The target is an acylphosphatase from Chloroflexota, a small enzyme that hydrolyses acyl phosphates. Its binder site takes in a glycine-rich loop, the helix that follows it and a stretch near the C-terminus.

Target sequence: MKTVELTVRGRVQGVGFRIFVAMTADRLKISGWVKNLPDGSVQIRATAPRLVIDELITAIGVGPRGSRVEQVETRKQKTPGNLPGGFEIRQGFAIAEFRDGGDG

The binder is a helical minibinder of 90 residues that meets this site with helices 1 and 3.

Starting sequence: SAAERRAEIRRLLKILRALNRSLEGLADALGRSDNAASKRAAREVRALIRDLQGLIKRAMQDEDLEDVYVKADRIQNRANELREAYRARQ

In silico complex, binder last:
């Protein structure tokens, strides 16, 4: 398992990008979260096997049809010892229904 | 393919329904407040819920999913603003 922090820049806010990331993470069974940053970028925390993270990064580079991804920065992060299941959109609501089956 | 499209729609509906439940919880919390500003915010959240239910119907009909993505994203932003304003009043 690897944990990464991704910072995505371009036309990525107000275009449905967080919904797109959440859908991709649910399909790939990725734990983590996504949020908008005040500087116009989108930040993602993802914990998954390395090959699954690579697939996420590829999908993010394409993005939803209204977006334009110009840059993706990757920073390695320490994997938490107790990883809660599921993926959430932060600064708003928890998407409990598509979280990985955890009773948290 | 048609099967892949249906899987995409099913996944989108899962996310939209989760957003709907989150908004219902927010509206209930705001509506229980004795604060008049929070009660006005609750009414605005209930309007967002009606908009979201329209988006759910459009997603079920495979109608302009790109617009559904954008409008759901905007609903999230507005709900977050109302939540933060409520937190600031506490």
């Amino acid at each position: 398992m690897k944990t990464v922090e991704l910072t995505v820049r371009g036309r990525v806010q107000g275009v449905g990008f967080r919904i797109f990331v959440a859908m991709t993470a649910d399909r790939l069974k990725i734990s983590g979260w996504v949020k908008n940053l005040p500087d116009g970028s989108v930040q993602i925390r993802a914990t998954a096997p390395r090959l699954v993270i690579d697939e996420l990064i590829t999908a993010i580079g394409v993005g939803p049809r209204g977006s334009r991804v110009e840059q993706v920065e990757t920073r390695k992060q320490k994997t938490p010892g107790n990883l809660p299941g599921g993926f959430e959109i932060r600064q708003g609501f928890a998407i409990a229904e598509f979280r990985d089956g955890g009773d948290g | 393919s048609a099967a892949e499209r249906r899987a995409e729609i099913r996944r989108l509906l899962k996310i939209l329904r989760a957003l709907n439940r989150s908004l219902e919880g927010l509206a209930d919390a705001l509506g229980r407040s004795d604060n008049a500003a929070s009660k006005r915010a609750a009414r605005e959240v209930r309007a967002l819920i009606r908009d979201l239910q329209g988006l759910i119907k459009r997603a079920m009909q495979d109608e302009d999913l790109e617009d559904v993505y954008v409008k759901a994203d905007r609903i999230q932003n507005r709900a977050n603003e109302l939540r933060e304003a409520y937190r600031a009043r506490q």

Every structure and every effect on binding here comes from computation, with no experiment behind it. Each variant is compared with the parent sequence, meaning the best design so far, and mutations always refer to the binder.

## Variant 1: K14E

Q: Is the K14E variant predicted to bind less well than the parent sequence?

A: Yes, far less well. On helix 1, K14 forms a salt bridge with target D26 and rests against target E97 and F98. Glutamate gives up these contacts and puts a negative charge beside D26, so repulsion is a likely cause.

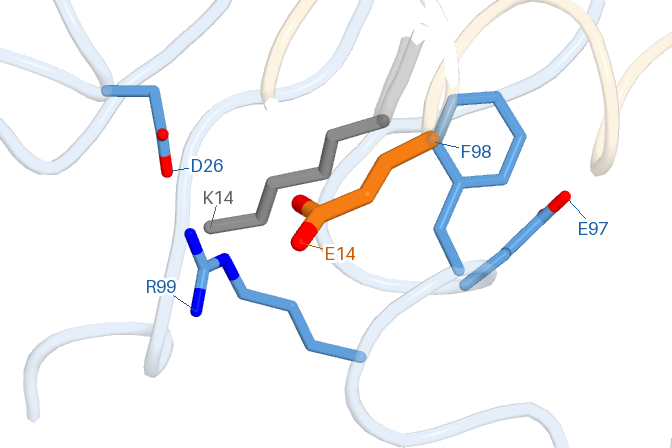
K14E near target D26, E97, F98 and R99, with the old side chain gray, the new one orange and target residues blue. Throughout, dashed lines are the polar contacts of just the one model drawn; the text goes by what most predictions agree on, which may be fewer bonds.

## Variant 2: L12F/I15T

Q: Should we expect L12F/I15T to bind more or less tightly?

A: Far less tightly, by prediction. On helix 1, L12 and I15 both lie against target M23, and I15 also meets target A22 and F98. The variant cannot be placed reliably on the target. Added bulk or added polarity could spoil this hydrophobic patch, but the two mutations cannot be separated.

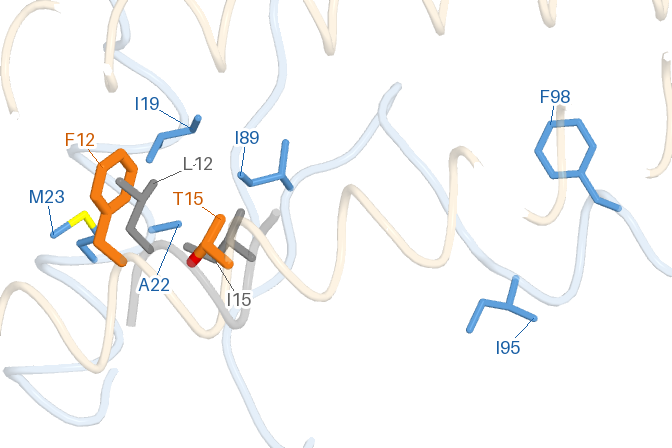
L12F/I15T with target I19, A22, M23 and F98.

## Variant 3: S22E

Q: Could S22E boost binding?

A: Yes, a gain is predicted, and S22E joins the parent sequence. The helix 1 serine touches target F93, whereas glutamate finds no lasting partner. Elsewhere, binder D73 gains hydrogen bonds to the backbone of target G14 and V15, and binder R87 pairs with target E97, so the benefit may be indirect.

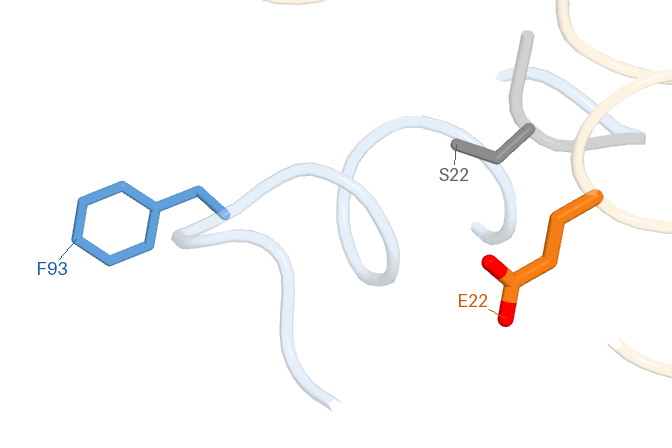
S22E beside target F93.

## Variant 4: I15D/E84Q

Q: Is I15D/E84Q worth making?

A: Probably not; binding is predicted to fall sharply, and no dependable bound arrangement emerges. In the parent sequence, I15 nestles against target A22 and M23, while E84 on helix 3 has no regular contact. Burying a charge at position 15 is the likelier culprit, though it is not tested alone.

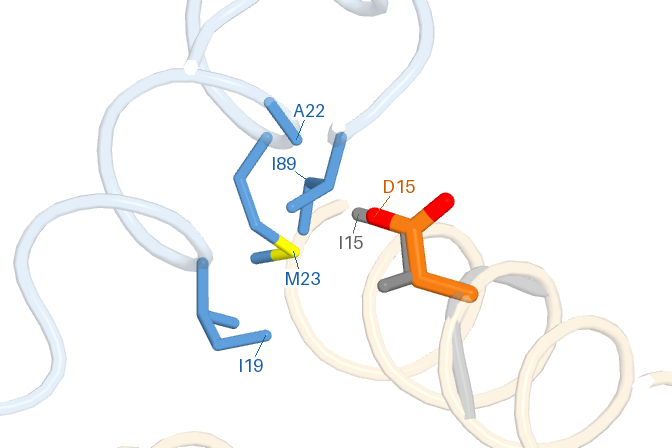
I15D, laid onto the earlier design's pose, with target I19, A22, M23 and I89.

## Variant 5: E84F

Q: Does the E84F variant bind less well in the model?

A: No, predicted binding is about the same, and E84 stays. Neither glutamate nor phenylalanine engages the target consistently, which may be why so different a side chain matters so little.

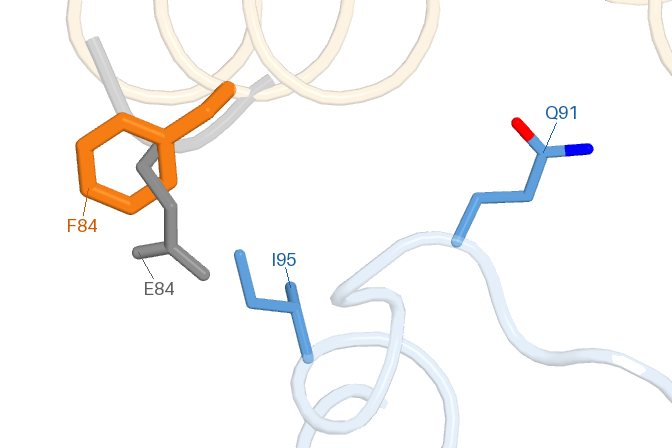
E84F with target Q91 and I95.

## Variant 6: I15V

Q: Would you expect I15V to tighten or loosen binding?

A: It loosens predicted binding greatly. Isoleucine contacts target A22 and M23; valine contacts I19 and A22 instead. Binder Y69 also slips off target I19 and F20, and binder R87 loses its salt bridge. Hydrophobic character alone seems insufficient at position 15, where isoleucine's extra carbon may supply the necessary reach.

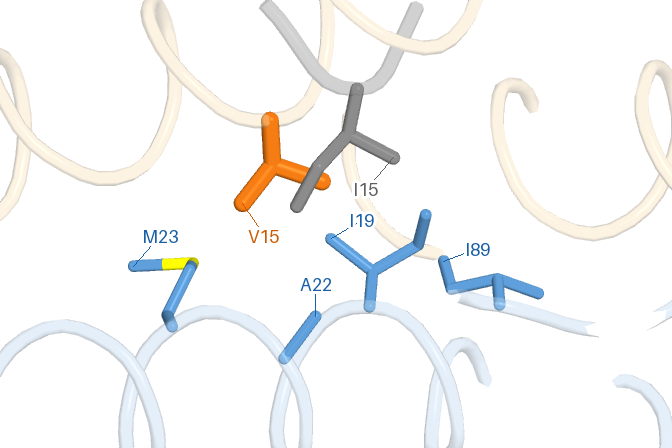
I15V among target I19, A22, M23 and I89.

## Variant 7: Y69M

Q: Could Y69M raise affinity?

A: Yes, computed affinity rises, and the mutation is carried forward. From helix 3, both side chains press against target I19, F20 and M23. Flexible methionine may fit this nonpolar surface better than a rigid ring. Nearby, binder I15 gains contact with target I19 as binder A72 loses it.

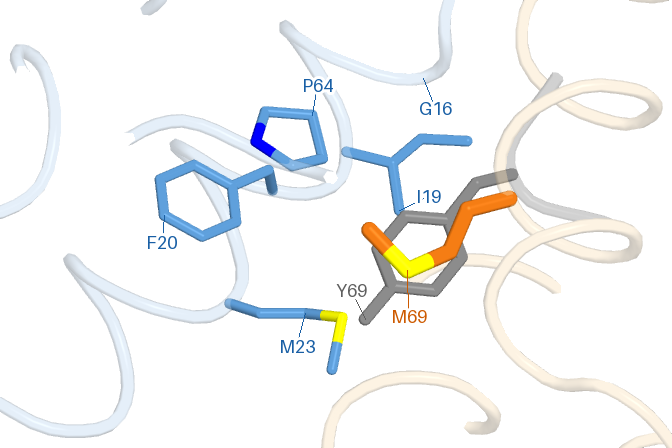
Y69M facing target I19, F20 and M23.

## Variant 8: D73E/R74V

Q: What about D73E/R74V: is it worthwhile?

A: Probably not; weaker binding is predicted. D73 on helix 3 hydrogen bonds to the backbone of target G14, V15 and G16 and forms a salt bridge with target R18. Glutamate keeps the bridge, but its backbone bonds shift to target G16 through I19. Valine drops the hydrogen bond from R74 to the target G14 backbone. Either mutation could loosen the hold on the loop.

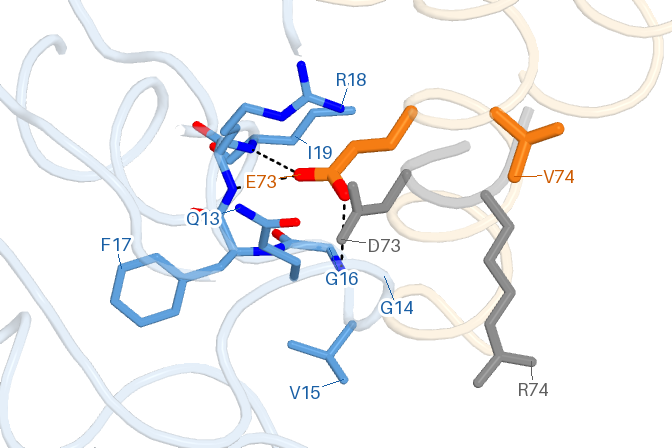
D73E/R74V along target Q13 through I19.

## Variant 9: R11Q

Q: Is the R11Q variant expected to bind less well than the parent sequence?

A: Yes, less well. R11 on helix 1 lies across target M23, D26 and R27, forming a salt bridge with D26. Shorter, neutral glutamine substitutes a hydrogen bond and no longer reaches M23, suggesting that charge and length are both useful.

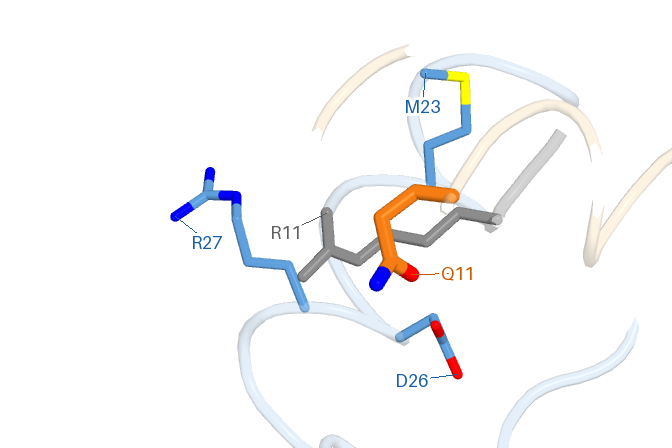
R11Q with target M23, D26 and R27.

## Variant 10: E22K/D73S

Q: Can you tell whether E22K/D73S should bind more or less strongly?

A: Much less strongly, according to the prediction. E22, which in the current parent sequence hydrogen bonds to target Q91, gives way to a lysine bonded to the target I89 backbone. S73 hydrogen bonds to target R18 but loses the salt bridge and the bonds to the loop backbone. That loss plausibly dominates, although E22K may contribute.

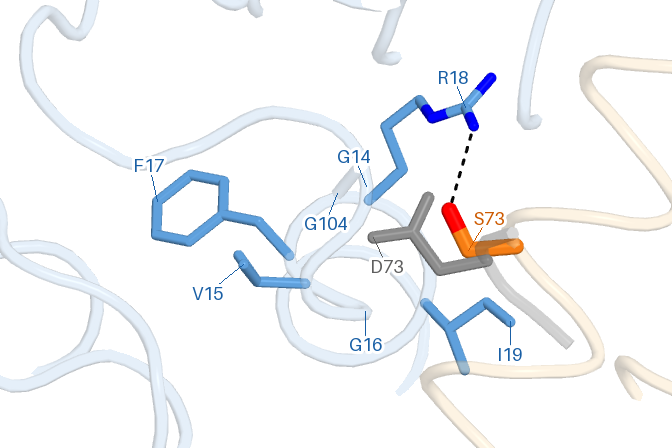
D73S beside target G14 through I19.

## Variant 11: R87K

Q: Might R87K strengthen binding?

A: No, modelled binding stays roughly level, so R87 remains. Near the end of helix 3, lysine preserves arginine's salt bridge with target E97 while losing contact with target F93. That contact appears dispensable.

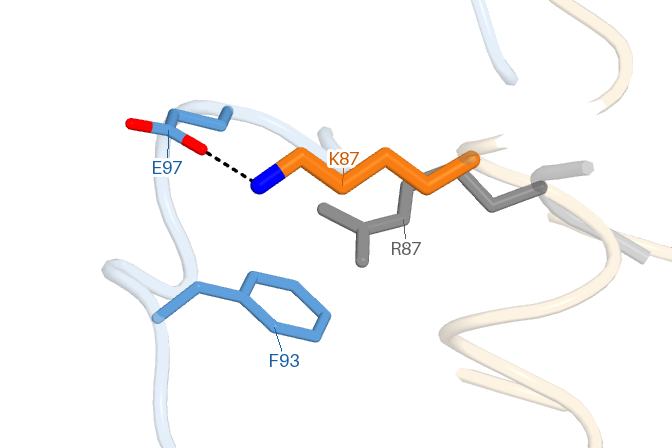
R87K with target F93 and E97.

## Variant 12: M60R

Q: Is there a case for M60R?

A: Not for binding; little change is expected, and M60 stays. This position is on helix 2, and neither side chain settles against the target. The salt bridge from binder R87 to target E97 disappears without evident cost.

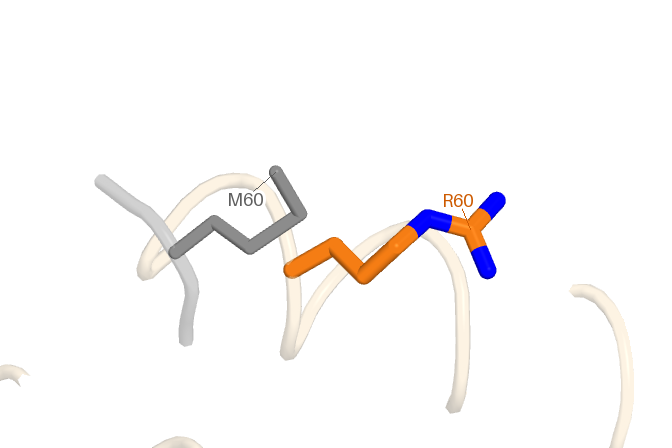
M60R, with no target residue close enough to draw.

## Variant 13: R11P/E84D

Q: Does R11P/E84D lower predicted binding?

A: Yes, by a wide margin. Proline still touches target D26 but loses arginine's salt bridge and its contacts with target M23 and R27; it may also distort helix 1. D84 lacks the contact that E84 now makes with target F93. Given the R11Q result, proline is the stronger suspect.

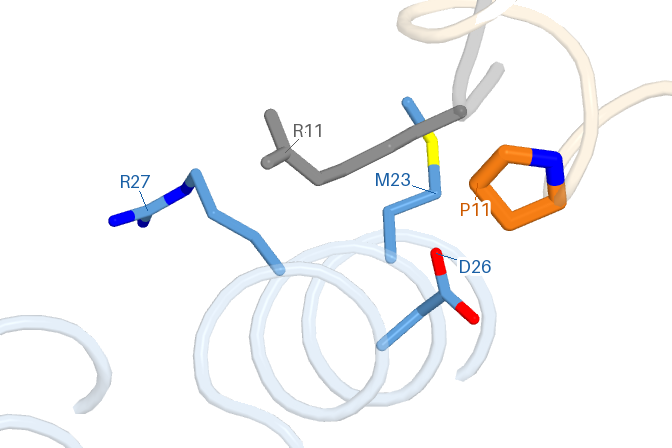
R11P near target M23, D26 and R27.

## Variant 14: D73E

Q: On its own, should D73E make binding tighter or weaker?

A: Far weaker, in the model. The salt bridge with target R18 survives, but the backbone hydrogen bonds move from target G14, V15 and G16 to G16, F17 and R18, and binder R74 lets go of target G14. The extra methylene probably pushes the carboxylate out of register with the loop. The contacts do not explain why the penalty is milder alongside R74V.

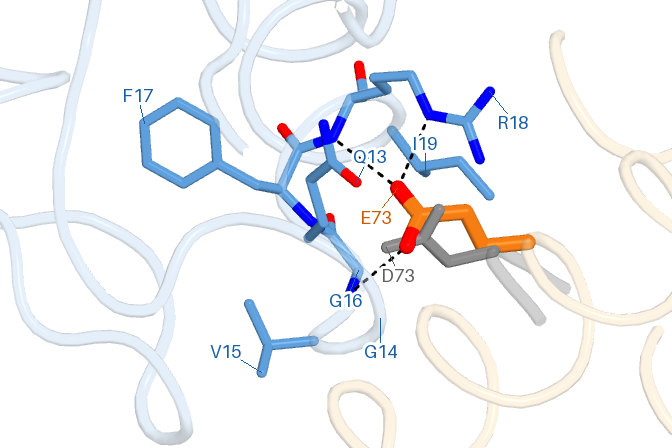
D73E along target Q13 through I19.

## Variant 15: R11K/E84M

Q: Could R11K/E84M improve affinity?

A: No, it is predicted to reduce it. Lysine retains the salt bridge with target D26 and contact with M23, but misses R27. At position 84, methionine leaves target F93 and only grazes A96. Binder K14 also loses its salt bridge, and binder I15 its contacts with target A22 and M23. Charge alone may not suffice at position 11, though neither mutation is isolated.

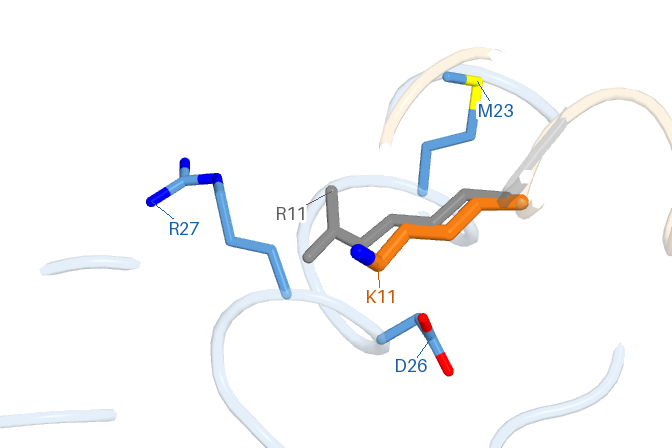
R11K with target M23, D26 and R27.

## Variant 16: A18K/R83H

Q: Would A18K/R83H pay off?

A: Probably, yes. A gain in binding is predicted, and both mutations enter the parent sequence. On helix 1, A18 has no stable contact and lysine merely brushes target E88. On helix 3, histidine gives up arginine's hydrogen bond to target Q91 but stays against F93. Binder E22, L23 and L26 now meet that ring as binder E84 and R87 leave it. A snugger pocket for F93 may explain the gain, which belongs to the pair.

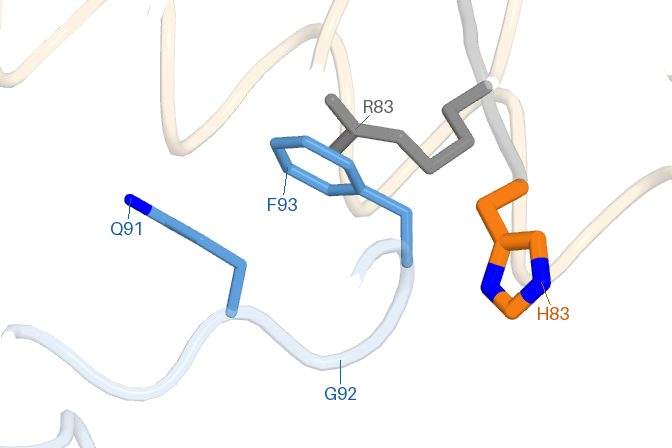
R83H beside target Q91, G92 and F93.

## Variant 17: R11W

Q: Is the R11W variant computed to bind less well than the parent sequence?

A: Yes, far less well. Tryptophan covers target M23, D26 and R27 as arginine does, but cannot form the salt bridge with D26. Binder Q76 also loses its hydrogen bond to target R18. Bulk apparently cannot replace the charge pair.

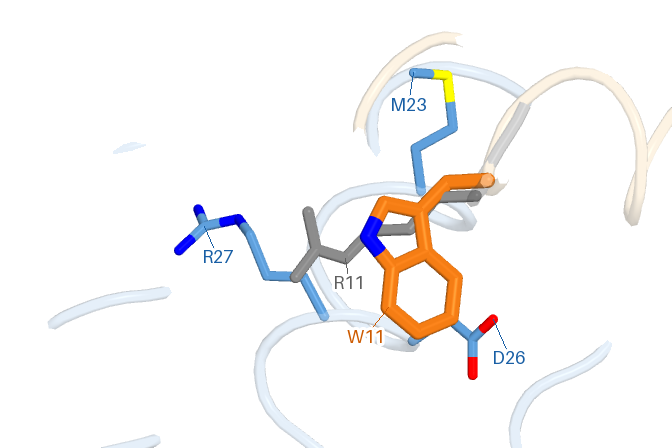
R11W against target M23, D26 and R27.

## What the target favors

The best design carries A18K/S22E/Y69M/R83H. It is predicted to bind far better than the start, with a confidently modelled interface.

Final sequence: SAAERRAEIRRLLKILRKLNRELEGLADALGRSDNAASKRAAREVRALIRDLQGLIKRAMQDEDLEDVMVKADRIQNRANELHEAYRARQ

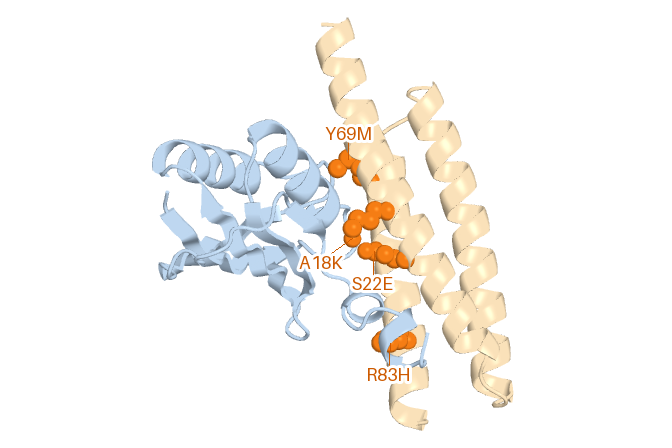
The whole final complex, with the target pale blue, the binder pale orange and side chains that differ from the start as orange spheres.

At the target's glycine-rich loop, the predictions favor aspartate at binder position 73, whose short side chain bonds to the backbone while pairing with target R18. Along the target helix, they favor binder I15 and M69 against the nonpolar surface of I19, F20, A22 and M23, with binder R11 and K14 offering positive charge to target D26. Target F93 appears best served by an enclosure that includes binder E22, L23, L26 and H83.

Binder positions 60, 84 and 87 tolerate the single mutations tried. The predictions argue against a negative charge at 14, a smaller or polar side chain at 15, and replacing R11 or D73, even with a residue of the same charge.